# Tuning a nanobody against a RelE/ParE family toxin

A surface that mixes aromatic rings with charged and amide groups asks a binder to cover nonpolar area while leaving polar atoms with partners or access to water. The site considered here, formed mostly by strands and loops of a type II toxin-antitoxin system RelE/ParE family toxin from Sedimentibacter sp., poses this problem to a nanobody. All structures and outcomes below are computational predictions, and none comes from an assay.

Target sequence: MTMKISILRLAKDDLKEIHIHLSGFGEKPSEKFRESFKKFCTNVKDNPPMYGQYKYNPVYRKAVILYDYLIFYQVDEDNNTVKIYRVLHGKRNTENFI

Starting nanobody sequence: QVQLVESGGGLVQAGGSLRLSCVVSGSTEGVLQMGWYRQAPGKQRELVAAILIDGTTKYVDSVKGRFTISKDNAKKTVYLQMNSLKPEDTADYFCNLFKVGRTITQVWGQGTQVTVSS

Numbering is sequential along each chain, not by an antibody scheme. Each variant is made from and compared with the template, the best design so far.

## 1. Position 98

The predicted effect on binding of F to Q at position 98, in CDR3, is a large reduction, and the starting design remains the template. Binder F98 rests against target Y54, N57 and Y60, whereas the variant cannot be placed reliably on the toxin. A flexible, polar amide probably cannot replace a flat hydrophobic ring among these tyrosines.

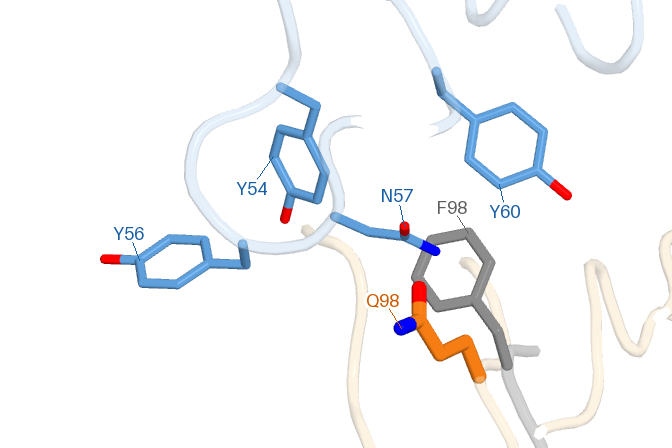
F to Q at position 98 with target Y54, Y56, N57 and Y60, showing the old side chain in gray, the new one in orange and target residues in blue. Each close-up shows one of several predicted models, with close polar atoms joined by dashes; some don't hold up in repeat predictions, and the text doesn't count them.

## 2. Positions 33, 52 and 53

Together, Q to W at position 33, L to M at position 52 and I to H at position 53 greatly weaken predicted binding and are discarded. In the template, Q33 of CDR1 hydrogen bonds to target N57 and Y60. In CDR2, L52 lies against target V59 and Y85, and I53 also meets Y85. The variant has no dependable bound model. Tryptophan may crowd Y60, but the three mutations cannot be judged separately.

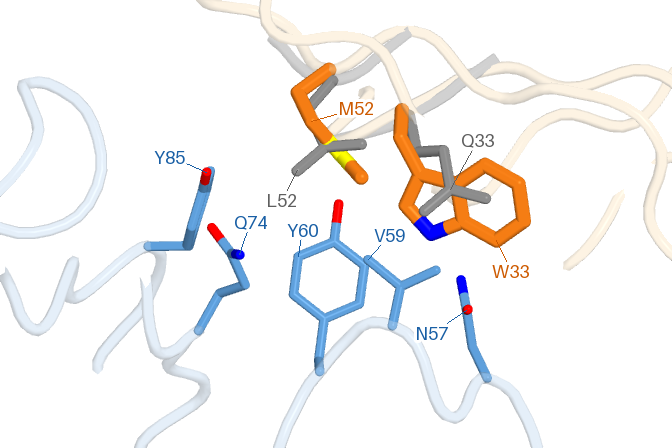
Q to W at position 33 and L to M at position 52, laid onto the earlier pose, with target N57, V59, Y60, Q74 and Y85.

## 3. Position 54

With D to E at position 54, the binder is predicted to hold the target more firmly, and this variant becomes the template. Both acids form a salt bridge from CDR2 to target K83, and both touch and hydrogen bond to Y85. The glutamate lacks the aspartate's contact with target L8 in this model. Its extra methylene may ease the geometry of the polar bonds, although the contacts alone do not explain the gain.

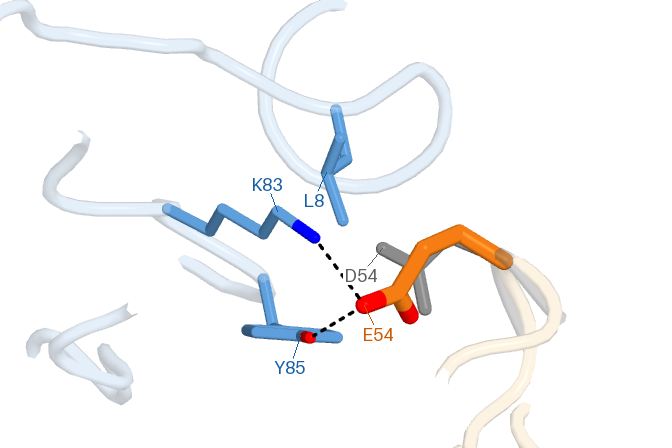
D to E at position 54 with target L8, K83 and Y85.

## 4. Position 100

Computed affinity following V to A at position 100 is essentially unchanged, so the template keeps valine. Alanine preserves the backbone hydrogen bond to target R86 but gives up packing against F72 and R86. Further along CDR3, I104 gains contact with target L88 and F97, and T105 bonds to the backbone of target N96, which may offset the loss.

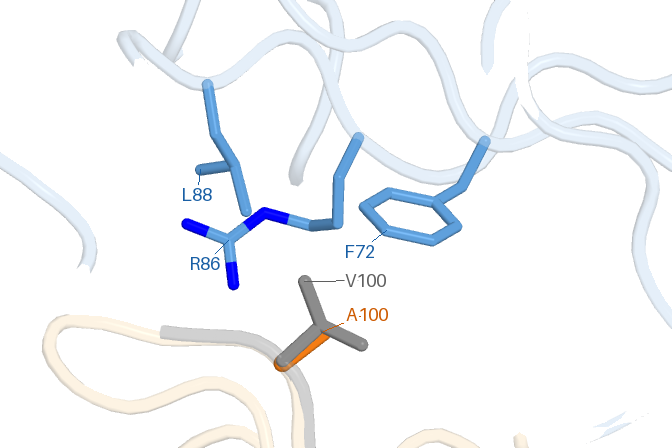
V to A at position 100 with target F72, R86 and L88.

## 5. Position 28

T to I at position 28 roughly ties with the template in predicted binding and is not retained. Neither side chain at this CDR1 position touches the target consistently, so the added hydrophobicity presumably has nothing to cover.

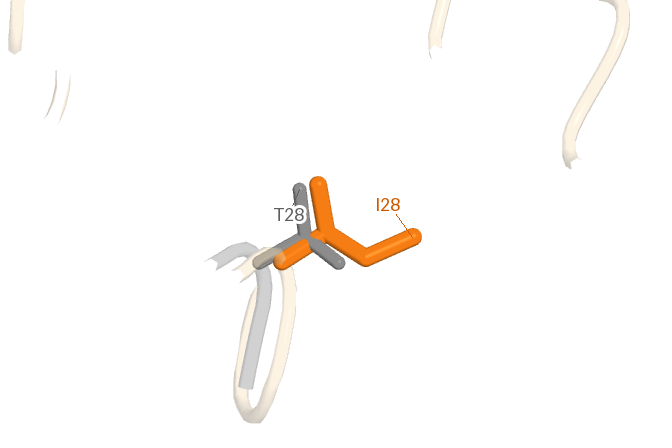
T to I at position 28, with no target residue close enough to be drawn.

## 6. Positions 33, 99 and 100

The combined effect of Q to T at position 33, K to R at position 99 and V to A at position 100 is an improvement in predicted binding, and all three enter the template. T33 keeps a hydrogen bond to target Y60 but loses glutamine's packing on that ring and its bond to N57. Neither residue at position 99 makes a lasting contact, and A100 retains only the backbone bond to target R86.

Elsewhere, binder L52 reaches target Y60, I104 reaches target L88, and the G101 backbone bonds to target N93. Binder L32, I104 and Q106 lose contact with target Y85, Y54 and Y56, respectively. The smaller side chains may let the loops settle differently, but no single mutation can be credited.

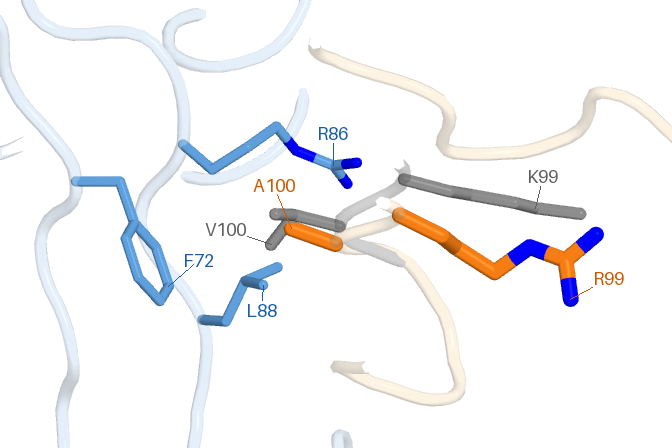
V to A at position 100 and K to R at position 99 with target F72, R86 and L88.

## 7. Position 30

G to Y at position 30 strengthens modelled binding and is carried forward. Glycine makes no persistent contact, whereas tyrosine extends from CDR1 onto target L10 and R86. Its broad ring suits both a leucine and the flat face or aliphatic stem of an arginine, and probably helps by enlarging the interface. Binder L52 also gains contact with target Q74, and binder F98 with target F97.

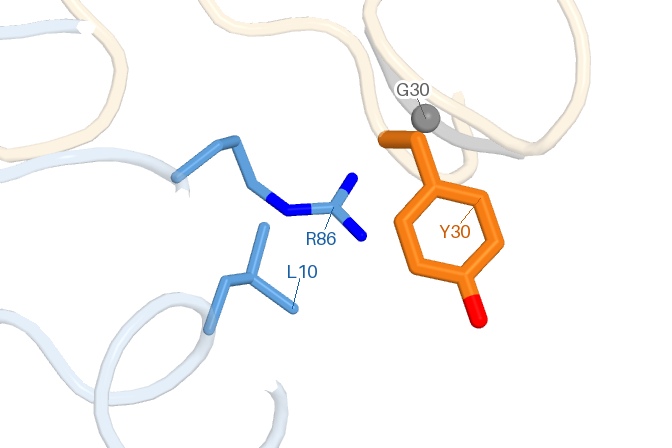
G to Y at position 30 with target L10 and R86.

## 8. Position 54

With E to A at position 54, the binder is expected to hold the target far less firmly, so glutamate stays. In the current template, E54 touches target L8 and Y85, pairs with K83 and hydrogen bonds to Y85. Alanine keeps only the Y85 packing, and binder K58 loses target Q74. This single mutation points to the carboxylate as an important anchor.

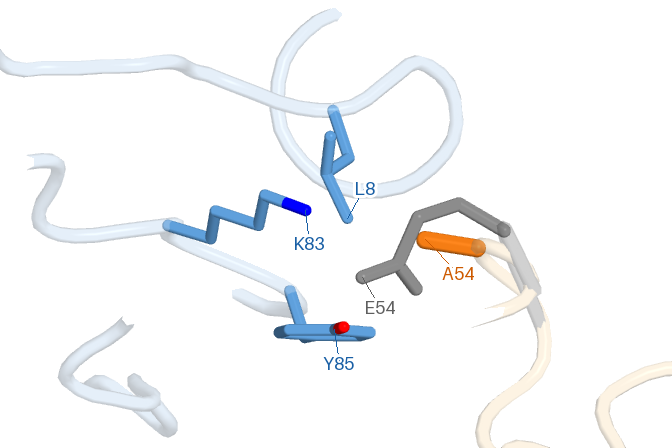
E to A at position 54 with target L8, K83 and Y85.

## 9. Position 100

Predicted affinity following A to E at position 100 is far lower, and the template is unchanged. A100 bonds to target R86 through its backbone, while the variant yields no trustworthy complex. Although a nearby arginine might seem to invite an acid, the earlier valine's contacts with target F72 and L88 suggest a nonpolar space that suits a long, charged side chain poorly.

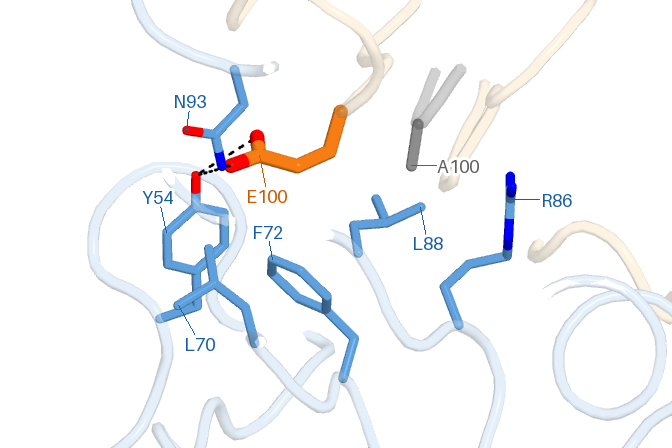
A to E at position 100 with target Y54, L70, F72, R86, L88 and N93.

## 10. Positions 54, 56 and 58

Against E to V at position 54, T to K at position 56 and K to Q at position 58, the template has a large predicted advantage and is kept. V54 still touches target Y85 but loses the hydrogen bond to it, the K83 salt bridge and the L8 contact. K56 exchanges threonine's bond to K83 for salt bridges with target D76 and D78. Position 58 shifts from target Q74 to V59, and binder L52 leaves Y85. The new ion pairs apparently cannot repay these losses.

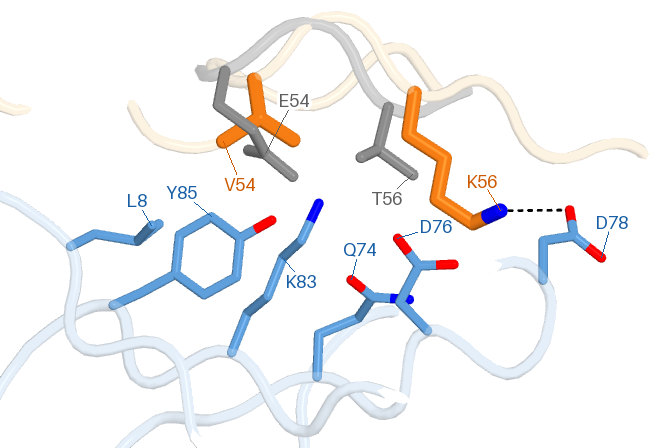
E to V at position 54 and T to K at position 56 with target L8, Q74, D76, D78, K83 and Y85.

## 11. Positions 50, 52 and 58

The effect of A to E at position 50, L to F at position 52 and K to I at position 58 is a large reduction in computed binding, and none is adopted. In the template, A50 grazes target V59, L52 nestles among V59, Y60, Q74 and Y85, and K58 leans on Q74. A charge beside V59 or a rigid ring in leucine's place could disrupt this fit, but without a reliable model of the variant complex the cause is unresolved.

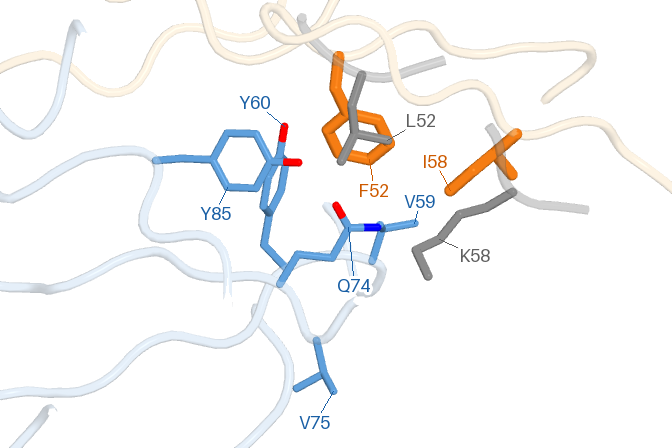
L to F at position 52 and K to I at position 58 with target V59, Y60, Q74, V75 and Y85.

## 12. Positions 53, 54 and 105

I to S at position 53, E to D at position 54 and T to S at position 105 together weaken predicted binding and are dropped. S53 only brushes target Y85, where isoleucine packs. S105 skims target N96 and F97 without threonine's bond to the N96 backbone, and binder Y30 loses target R86. D54 keeps all of glutamate's contacts, although the earlier direct comparison suggests that the shorter acid also costs something.

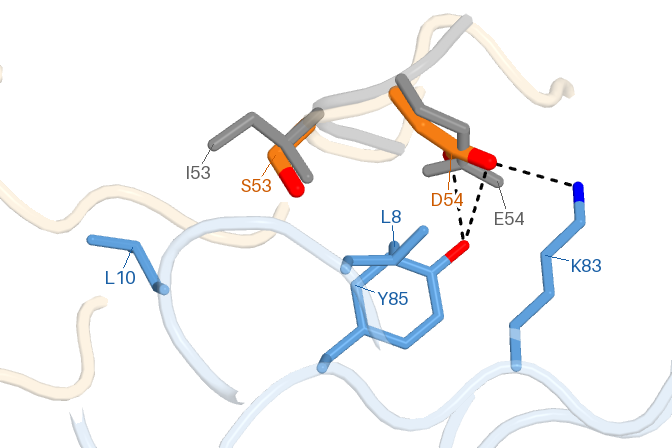
E to D at position 54 and I to S at position 53 with target L8, L10, K83 and Y85.

## 13. Position 98

With F to Y at position 98, the modelled hold on the target is far weaker, and phenylalanine stays. F98 now sits among target Y54, N57, Y60 and F97, and adding just a hydroxyl leaves the binding orientation uncertain. Together with the glutamine result, this suggests a snug pocket that accommodates polar groups poorly.

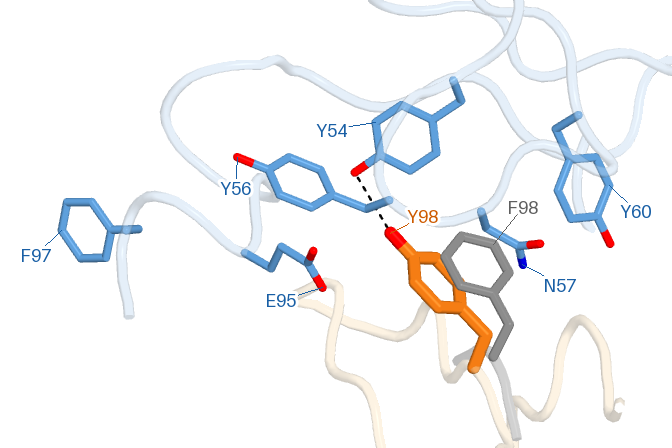
F to Y at position 98 with target Y54, Y56, N57, Y60, E95 and F97.

## 14. Positions 33, 52 and 56

Following T to I at position 33, L to R at position 52 and T to E at position 56, computed affinity is far lower, so the template stands. No convincing complex emerges. Isoleucine lacks the hydroxyl that can bond to target Y60, and arginine brings bulk and charge to leucine's place near V59 and Y85. Either could outweigh any attraction between E56 and target K83, the partner of T56.

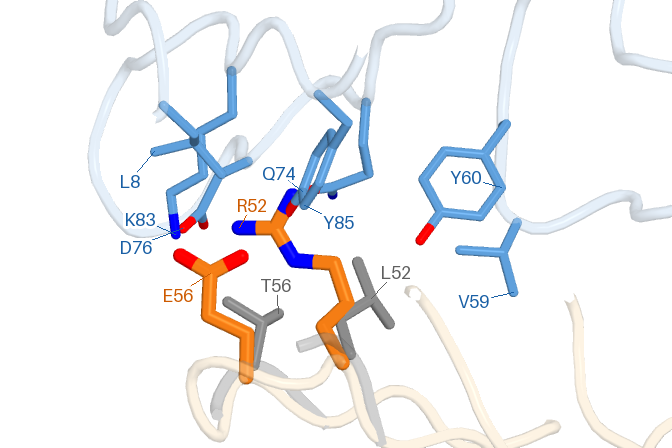
L to R at position 52 and T to E at position 56, laid onto the earlier pose, with target V59, Y60, Q74, K83 and Y85.

## 15. Positions 28, 102 and 106

Compared with T to V at position 28, R to G at position 102 and Q to N at position 106, the template has the predicted advantage and is retained. Position 28 remains disengaged. G102 keeps the backbone pairing with target T94 and adds a bond to N93, while N106 stays on target F97 and adds a bond to the Y56 backbone. However, binder Y30, G101 and I104 lose contact with target L10, N93 and F97, respectively. These losses, perhaps with extra flexibility from glycine, may outweigh the new bonds.

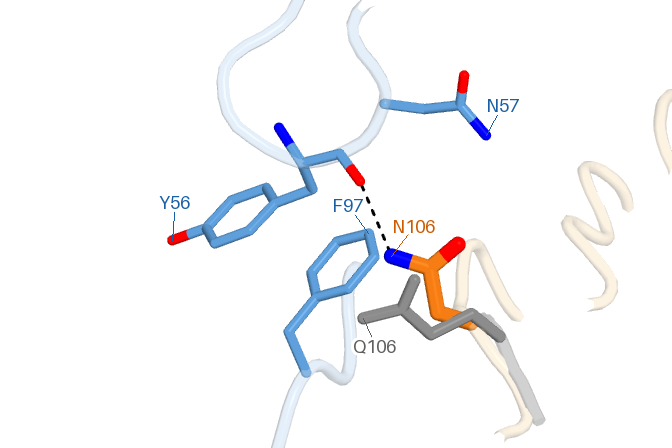
Q to N at position 106 with target Y56, N57 and F97.

## 16. Positions 33, 52 and 104

The predicted effect of T to P at position 33, L to P at position 52 and I to V at position 104 is a large reduction in binding, and the variant is set aside. Its placement on the toxin is unreliable. In the template, T33 and L52 both engage target Y60, while I104 contacts target F72, L88, N93, E95 and F97 and pairs with the backbone of T94 and N96. Prolines may distort the binder's backbone and valine may fill less space, but their contributions are not separable.

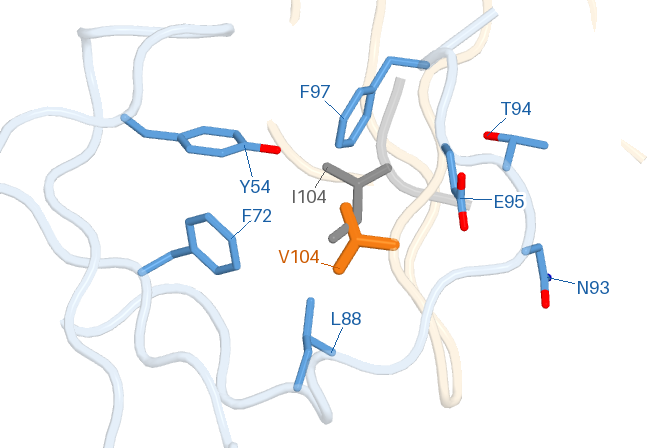
I to V at position 104 with target Y54, F72, L88, N93, T94, E95 and F97.

## The resulting design and the target's preferences

The best design overall is variant 7, which is predicted to bind far better than the start. It carries G to Y at position 30, Q to T at 33, D to E at 54, K to R at 99 and V to A at 100.

Final sequence: QVQLVESGGGLVQAGGSLRLSCVVSGSTEYVLTMGWYRQAPGKQRELVAAILIEGTTKYVDSVKGRFTISKDNAKKTVYLQMNSLKPEDTADYFCNLFRAGRTITQVWGQGTQVTVSS

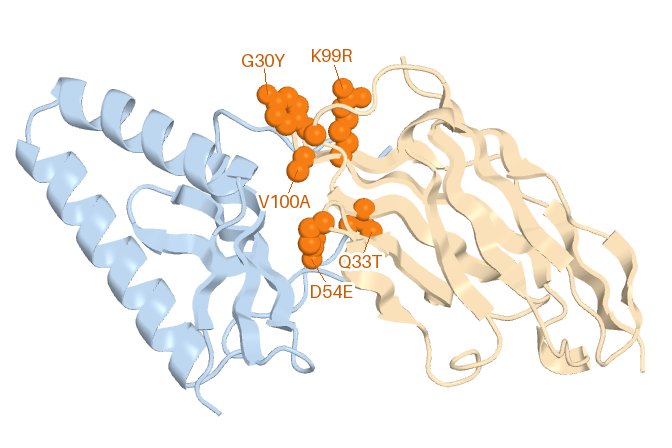
The whole final complex, with the target in pale blue, the binder in pale orange and side chains that differ from the start as orange spheres.

The predictions favor phenylalanine at binder position 98 against target Y54, Y60 and F97, an acid at 54 (preferably glutamate) for target K83 and Y85, tyrosine at 30 over target L10 and R86, and a small nonpolar residue at 100. Contacts and combined mutations give less direct support for aliphatic side chains at 52, 53 and 104, a hydrogen bond from 33 to target Y60, and a CDR3 backbone that bonds along the target loop from N93 to N96. The predictions argue against adding polarity at 98, placing an acid at 100 or removing the acid at 54, and, more tentatively, against replacing the leucine at 52.